# An antibody Fv against a PqqD family protein

The target is a PqqD family protein from the Bacteroidota/Chlorobiota group.

Target sequence: MRIKKSVAVSENGFVFDSSTGDSFNLNSIGREIVELMKNGSEQSEITQKIVERYEVEPAIFEQNLMDFQSMLKQFNLMEE

Starting Fv: VH: QVQLVQSGAEVKKPGASVKVSCKASGYDLIDHPTNWVRQAPGQGLEWMGWIYLRFNVINYAQKVQGRVTMTADTSTSTAYMDLRSLRSDDTAVYYCARVEYRDYAIVMDVWGQGTTVTVSS VL: DIVMTQTPLSLSVTPGQPASISCKSSQSLDNPDLGALLYWYLQKPGQPPQLLIYKASNRFSGVPDRFSGSGSGTDFTLKISRVEAEDVGIYYCMQGNWRPSTFGQGTKVEIK

Backbone model:
């Protein structure tokens, strides 16, 4: 649903969760997705904005987005 | 049609490094995470880490953190796993596997044939 | 780490007879959004693992319908309604609900 408040995302896409100490990197697309999620954007809104800005196939991106969000949940970066 | 082909078997001494390649065909490597999993002789499977190029996500299992590097070259459609400072308990078959999203779950749907790495004095 | 415990560790089956493998997790495998991310893999002799079941009960593409998965929480079962010679190998359960993903120790299925 939303990204945990303990998660910081840098301008360069570095992600750090102060509550767990976990970190990883994101590129510009990944960072933008996380920012949209922090602002409460829904799946369709995220897809629309990314597809408009990054020439990616919508159907392929939708699968990538679900993959990415499932992994964020696995990384324990999401609020309940 | 979707296929992962790994590099051949390696015999290494303790302290050496090994780099296993995993060439993907039938899909774009950027759009699917690649998992690395190993299996020591007579034992079960152990997850080592994964790389997802679309978003530049790289994550390693804590047991191998600091000794492993996972990279990929999209121009050759090849993922790599480099394991350094080899020890005898790194003797295993190393697999790459494609990650796919299916019915809101991530699955490892296609596996490479495996690369046997033997570490002995 | 979540411990996945399989029983039995070895199973000899007469061709055409059913087989059942249990997988228990040390913690509940529930995800409010995704459900139980419980997987079954088969590793045939000399081959890499292949996916049979995902999300506890969903059969992967191309997997014969004699394979079925069930369970929730901490208790999961893989059933083979009629074991065939090609089903020989080691069966692994895996959980994806808790990081890191972990595998059971495996169940070797043989034909007797």

Every structure and outcome here is a computed prediction, and none comes from an experiment.

## The VH and VL loops around target residues 67 to 75

The first mutant has threonine in place of VH Asn56 and histidine in place of VH Asn59, numbering each chain sequentially. The asparagines lie against the target's Asn27 and Phe75, respectively. The modeled complex suggests that binding is about the same as for the starting Fv, which remains the parent. VH Thr56 adds a hydrogen bond to Asn27 and VH His59 keeps the Phe75 contact, with no evident net benefit.

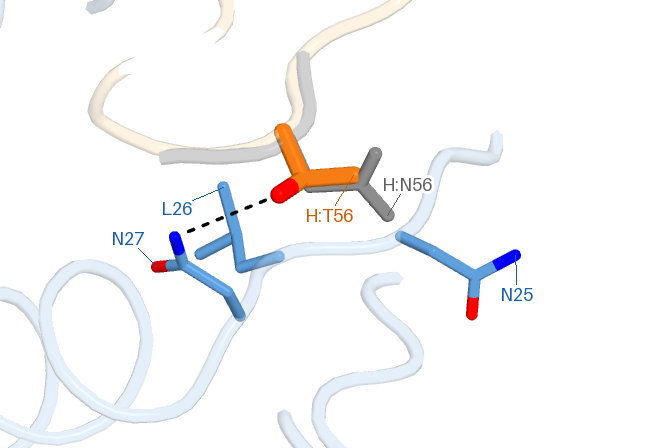
Threonine (orange) in place of VH Asn56 (gray), with target Asn25, Leu26 and Asn27 in blue. Here and below, any dashes link polar atoms that lie close in one sampled model; the text follows the consensus of the predictions, so the two can differ.

Next come asparagine in place of VH Tyr101, which covers target Met66, Asp67 and Ser70, and serine in place of VL Arg99, which leans on target Phe75. The Fv bearing these swaps is predicted to underperform the parent. It cannot be placed reliably on the target, so its contacts are unknown. Shortening both side chains probably costs buried surface.

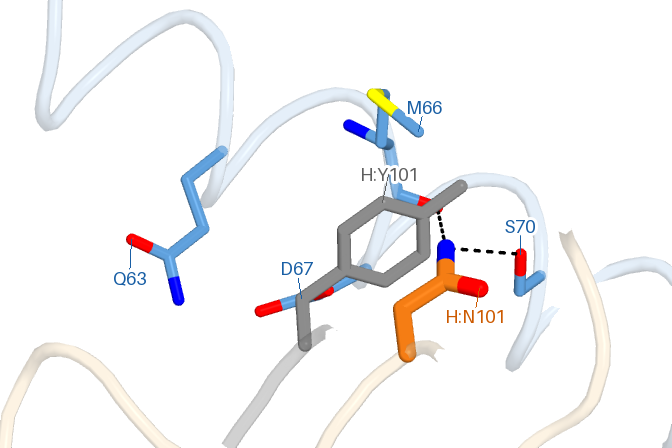
Asparagine in place of VH Tyr101, with target Gln63, Met66, Asp67 and Ser70.

Now take tryptophan in place of VH Tyr52, which touches target Asp67, with histidine in place of VL Asn31, which has no stable partner. Compared with the parent, the pair produces tighter predicted binding, and both swaps are carried forward.

VH Trp52 spans target Asp67, Phe68 and Met71, while VL His31 rests on target Lys73 and hydrogen-bonds to its backbone. Elsewhere, VH Asp31, Tyr101 and Tyr104 pick up contacts with target Asn64, Met71 and Ser70, respectively. The larger indole plausibly reaches hydrophobic helix surface that tyrosine misses, though either swap could supply the gain.

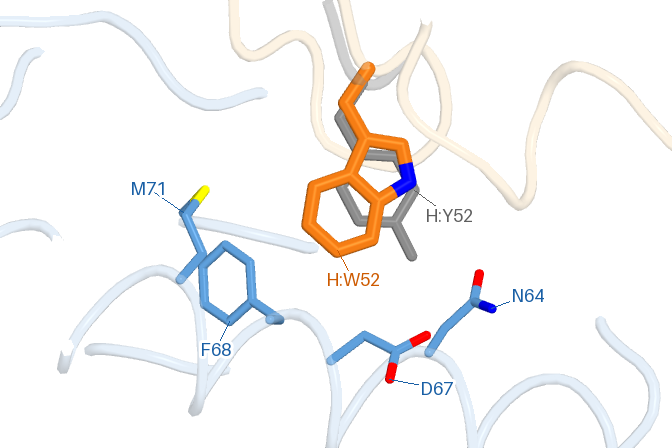
Tryptophan in place of VH Tyr52, with target Asn64, Asp67, Phe68 and Met71.

On this new parent, methionine in place of VH Trp52 changes the side chain lying across target Asp67, Phe68 and Met71. The mutant is predicted to engage the target far less strongly than the parent. No dependable pose emerges, but as a lone swap it suggests that a flexible hydrophobic chain cannot stand in for the broad, rigid ring.

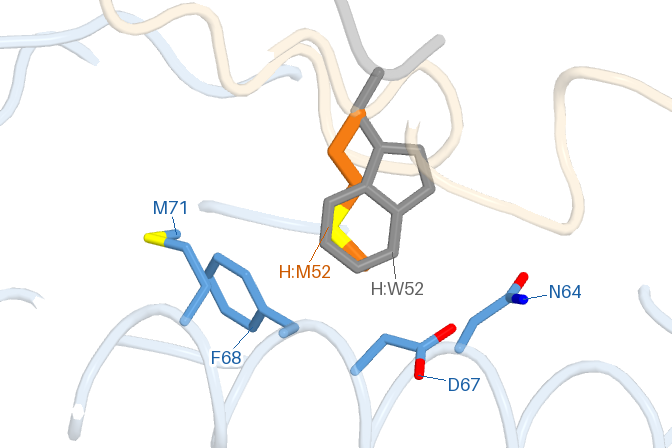
Methionine in place of VH Trp52, with target Asn64, Asp67, Phe68 and Met71.

## The VH loops around target Asn64 and Ser70

Another mutant has serine in place of VH Asp31, which touches target Asn64, and threonine in place of VH Arg54, which hydrogen-bonds to Asn64 and, through its backbone, to target Asn27. The model suggests that these swaps loosen binding relative to the parent.

VH Ser31 only grazes Asn64, and VH Thr54 keeps the backbone bond but meets Asn64 without a hydrogen bond. The weaker hold on Asn64 probably outweighs a new backbone hydrogen bond from VH Ile106 to target Gln74.

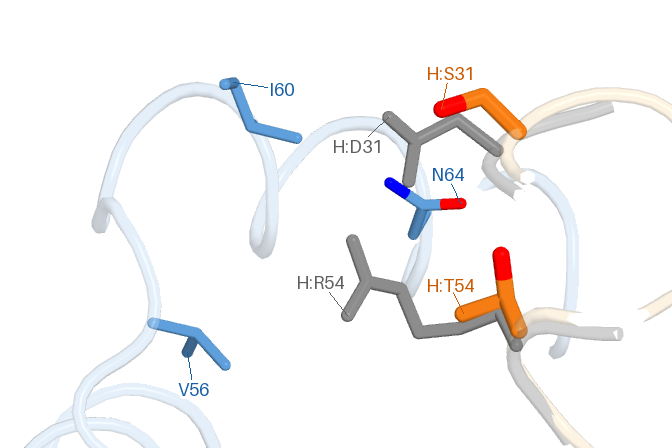
Threonine in place of VH Arg54 and serine in place of VH Asp31, with target Val56, Ile60 and Asn64.

Tyrosine in place of VH Trp52 restores the original ring beside target Asp67, Phe68 and Met71. It comes with phenylalanine in place of VH Tyr104, which touches target Ser70. This Fv is predicted to fall far short of the parent, and its position on the target is uncertain. Losing the indole is a likely cause, given the methionine result, but the hydroxyl of VH Tyr104 may matter too.

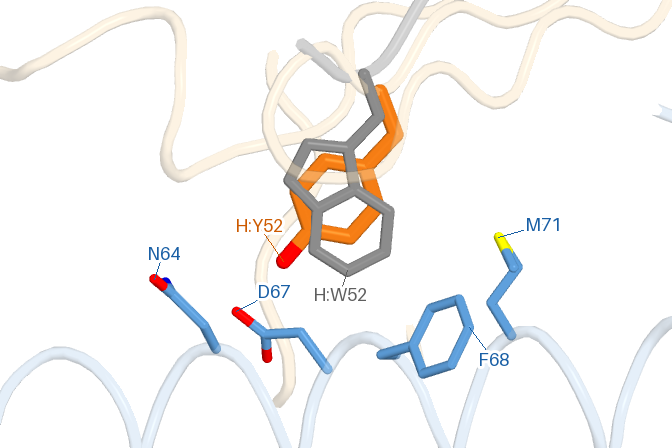
Tyrosine in place of VH Trp52, with target Asn64, Asp67, Phe68 and Met71.

Phenylalanine in place of VH Tyr104 is next paired with tyrosine in place of VH Phe55. VH Tyr104 meets target Ser70, while VH Phe55 sits among target Ile29, Ile33, Asn64 and Phe68 and bonds backbone to backbone with Asn27. Against the parent, the pair produces looser computed binding.

VH Tyr55 keeps most of those contacts and hydrogen-bonds to the Asn64 backbone, while VH Phe104 only brushes target Met66 and Ser70. Burying a hydroxyl in a greasy pocket may cost more than its bond repays, although the two swaps cannot be separated.

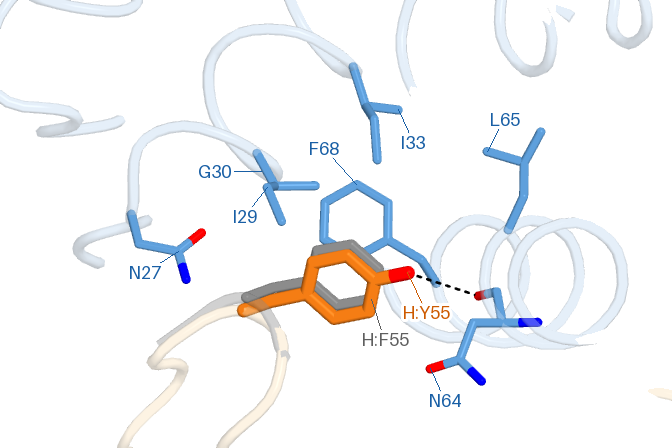
Tyrosine in place of VH Phe55, with target residues including Ile29, Ile33, Asn64 and Phe68.

The next mutant puts glutamine in place of VH Arg54, which bonds to target Asn27 and Asn64, and leucine in place of VH Tyr101, which covers target Asp67, Ser70 and Met71. It is expected to engage the target much less strongly than the parent. With no trustworthy pose, we can only suspect that the arginine's reach, the tyrosine's flat face, or both are missed.

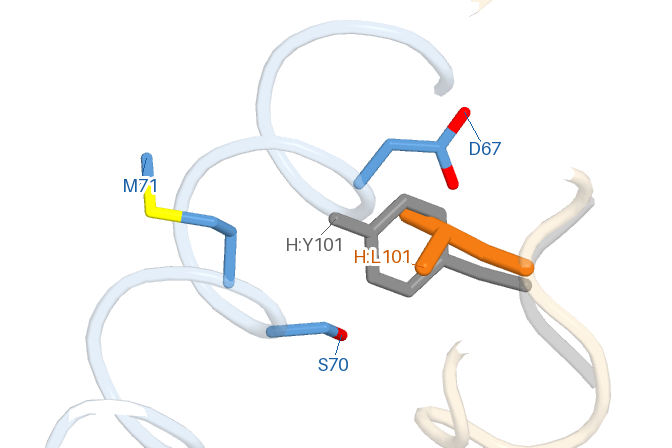
Leucine in place of VH Tyr101, with target Asp67, Ser70 and Met71.

## The CDR-H2 turn and CDR-L3

Now consider glycine in place of VH Asn56, which rests on target Asn27, and threonine in place of VL Trp98, which makes no lasting target contact. The modeled complex suggests far tighter binding than the parent's, and this mutant becomes the parent.

The new residues' own contacts do not explain it: VH Gly56 only skims target Asn25, Leu26 and Asn27, and VL Thr98 has no steady partner. However, VH Asp31 gains a hydrogen bond to target Asn64, and VH Phe55 gains contact with target Gly30. Glycine may let the turn relax and seat its neighbor better, or the smaller VL residue may help the loops settle.

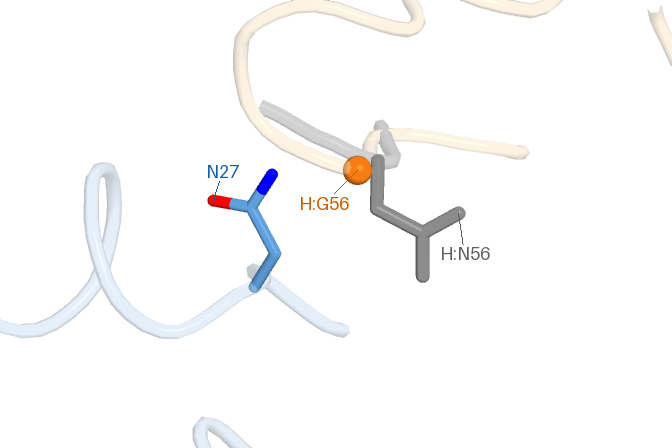
Glycine in place of VH Asn56, with target Asn27.

Serine in place of VL Arg99 now appears alone. In this parent the arginine forms a salt bridge with target Asp22 and lies against Phe75. The serine-bearing Fv is predicted to underperform the parent. VL Ser99 holds no persistent contact, presumably because it has neither the charge for the aspartate nor the length to reach the ring.

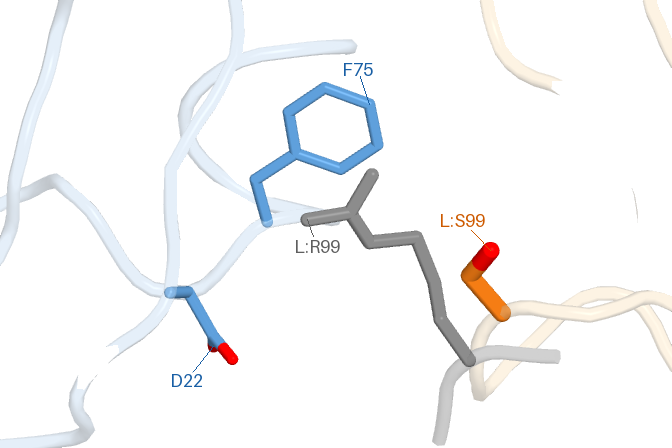
Serine in place of VL Arg99, with target Asp22 and Phe75.

## VH Tyr101 and its neighbors along the target helix

Methionine in place of VH Asp31, a hydrogen-bond partner of target Asn64, comes with proline in place of VH Tyr101, which spans target Asp67, Ser70 and Met71. Together they produce looser predicted binding than the parent's.

VH Met31 touches target Ile60 and Asn64 and bonds to the latter through its backbone, but VH Pro101 retains only Asp67. VH Ile106 gains target Met71, while VL Pro32 loses target Glu80. Reduced coverage of the helix is a plausible cause, though neither swap is isolated.

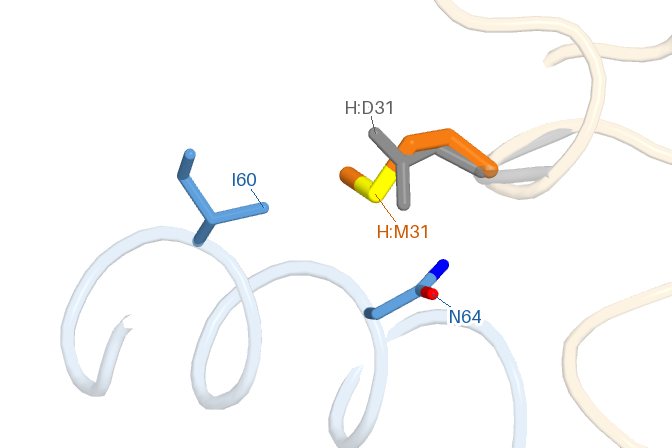
Methionine in place of VH Asp31, with target Ile60 and Asn64.

Next are histidine in place of VH Trp52 and tryptophan in place of VH Tyr101. Both old rings touch target Asp67 and Met71, with the first also on Phe68 and the second on Ser70. This mutant is predicted to engage the target far more weakly than the parent.

VH His52 makes no stable contact, and VH Trp101 reaches only Asp67. VH Asp31 loses its packing against target Asn64 and VL Pro32 against Glu80, though VL Arg99 gains some against Asp22. An indole at VH 101 apparently cannot make up for one removed from VH 52.

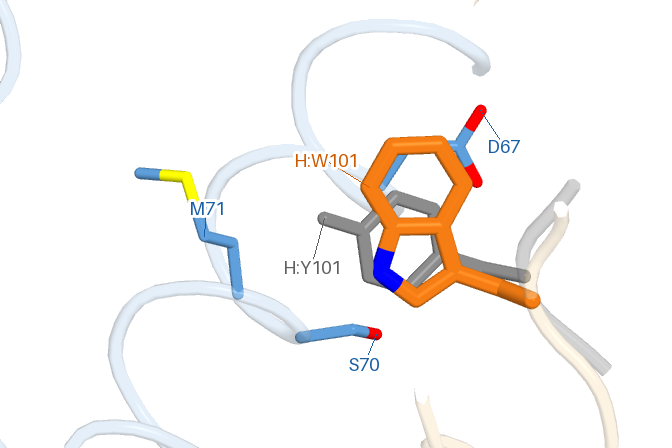
Tryptophan in place of VH Tyr101, with target Asp67, Ser70 and Met71.

## CDR-L1 at target Gln74

Histidine in place of VL Leu37 changes a side chain that rests against target Gln74. The model suggests essentially unchanged binding, so the parent stays. VL His37 hydrogen-bonds to Gln74, but VL His31 loses its hold on target Lys73 and VL Pro32 leaves target Glu80. The gain and the losses may simply cancel.

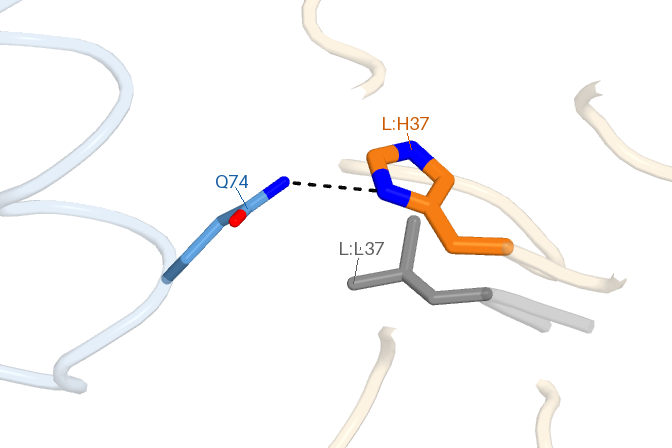
Histidine in place of VL Leu37, with target Gln74.

## CDR-H2 between target Asn27 and Asn64

With histidine in place of VH Leu53, the swap falls on a residue that hardly meets target Asn27. This Fv is predicted to do worse than the parent. The histidine's contact is just as marginal, so the interface offers no explanation; perhaps leucine supports the shape of the loop.

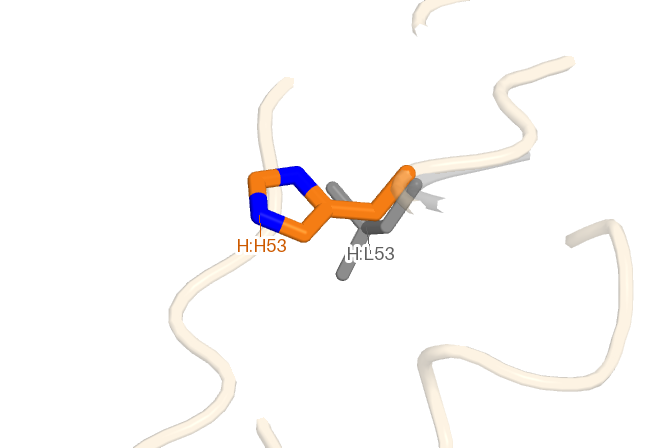
Histidine in place of VH Leu53, with no target residue near enough to draw.

Lysine in place of VH Arg54 changes a residue that lies along target Asn64, hydrogen-bonds to it, and makes a backbone bond to target Asn27. Compared with the parent, the swap produces looser modeled binding. Only the backbone bond survives. Positive charge alone seems insufficient, and Asn64 probably favors the longer reach and planar guanidinium group of arginine.

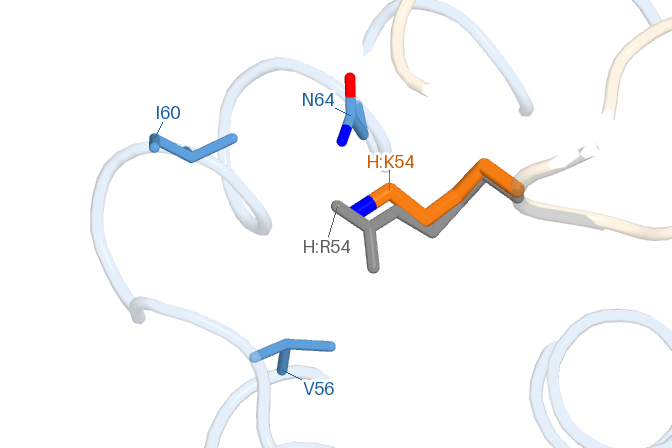
Lysine in place of VH Arg54, with target Val56, Ile60 and Asn64.

Serine in place of VH Arg54 starts from the same contacts with target Asn27 and Asn64. The mutant is expected to engage the target far less strongly than the parent. Again only the backbone bond remains, but now VH Asp31 also loses its packing against Asn64, and VL His31 its hydrogen bond to target Asn76. So short a side chain may let the whole Fv shift, which would explain a larger penalty than lysine's.

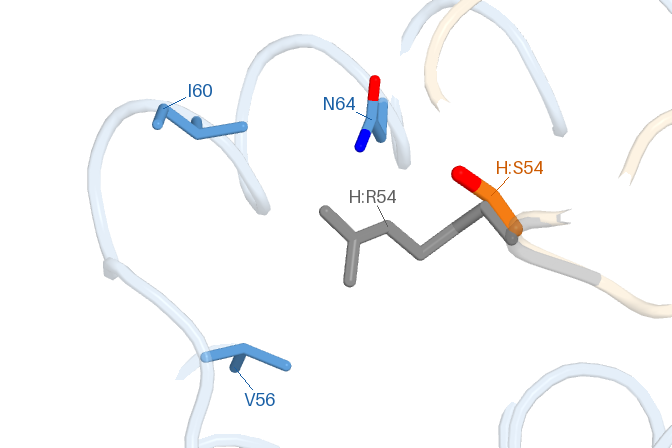
Serine in place of VH Arg54, with target Val56, Ile60 and Asn64.

## The pocket around VH Phe55, and CDR-H3 at target Gln74

Another mutant has valine in place of both VH Phe55 and VH Ile106. The phenylalanine sits among target Ile29, Gly30, Ile33, Asn64 and Phe68, while the isoleucine touches target Gln74 and bonds to it through its backbone. The modeled complex suggests much looser binding than the parent's.

VH Val55 keeps the backbone bond to target Asn27 but otherwise reaches only Gly30 and Phe68, and VH Val106 scarcely meets Gln74. VH Asp31 also loses its bond to target Asn64, and VH Trp50 its contact with target Phe75. An underfilled pocket is the likely problem, though both swaps may contribute.

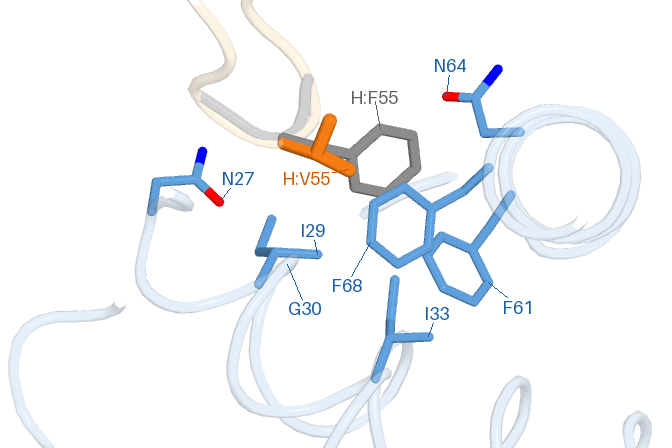
Valine in place of VH Phe55, with target residues including Ile29, Gly30, Ile33 and Phe68.

Proline in place of VH Ile106 alters that same packing and backbone bond at target Gln74, this time alone. The Fv bearing it is predicted to outperform the parent, and the swap is kept.

VH Pro106 still lies against Gln74 but lacks the hydrogen bond, while VH Tyr101 loses target Met71 and VH Tyr104 loses target Ser70. The contacts therefore do not account for the gain. Proline may stiffen CDR-H3 in a shape suited to binding.

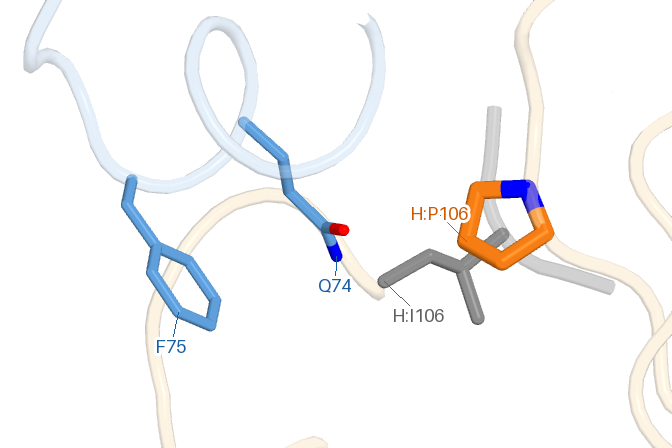
Proline in place of VH Ile106, with target Gln74 and Phe75.

## The interface as a whole

The best design carries VH Trp52, Gly56 and Pro106 with VL His31 and Thr98. It is predicted to bind far better than the starting Fv, and its interface is modeled with confidence.

Final Fv: VH: QVQLVQSGAEVKKPGASVKVSCKASGYDLIDHPTNWVRQAPGQGLEWMGWIWLRFGVINYAQKVQGRVTMTADTSTSTAYMDLRSLRSDDTAVYYCARVEYRDYAPVMDVWGQGTTVTVSS VL: DIVMTQTPLSLSVTPGQPASISCKSSQSLDHPDLGALLYWYLQKPGQPPQLLIYKASNRFSGVPDRFSGSGSGTDFTLKISRVEAEDVGIYYCMQGNTRPSTFGQGTKVEIK

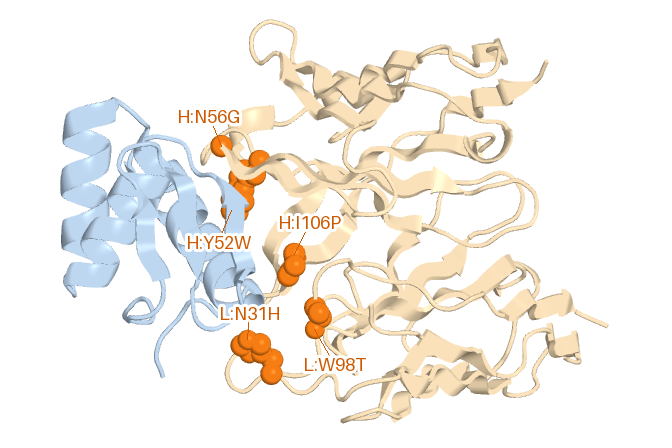
The final complex, with the target pale blue, the Fv pale orange and the side chains that differ from the start as orange spheres.

The predictions favor an aromatic core in CDR-H2: tryptophan at VH 52 across target Asp67, Phe68 and Met71, and phenylalanine at VH 55 in the pocket lined by target Ile29, Ile33 and Phe68. Alongside, VH Trp50, never varied, covers target Met71 and Phe75, and VH Tyr101 covers target Asp67 and Ser70. The evidence for VH 55 and 101 comes only from paired swaps.

Around that core, the models prefer arginine at VH 54 for target Asn64 and at VL 99 for target Asp22 and Phe75, with the CDR-H2 backbone bonded to target Asn27. They also favor proline at VH 106 beside target Gln74. VH Gly56, VL Thr98 and VL His31, which meets target Lys73, are worth keeping, although each arrives with a partner swap.

The predictions argue against shrinking the core rings, replacing either arginine, putting histidine at VH 53 and, less certainly, adding a hydroxyl at VH 55. They give little reason to chase extra hydrogen bonds, since filling the hydrophobic surface, and probably shaping the loops, appears to count for more.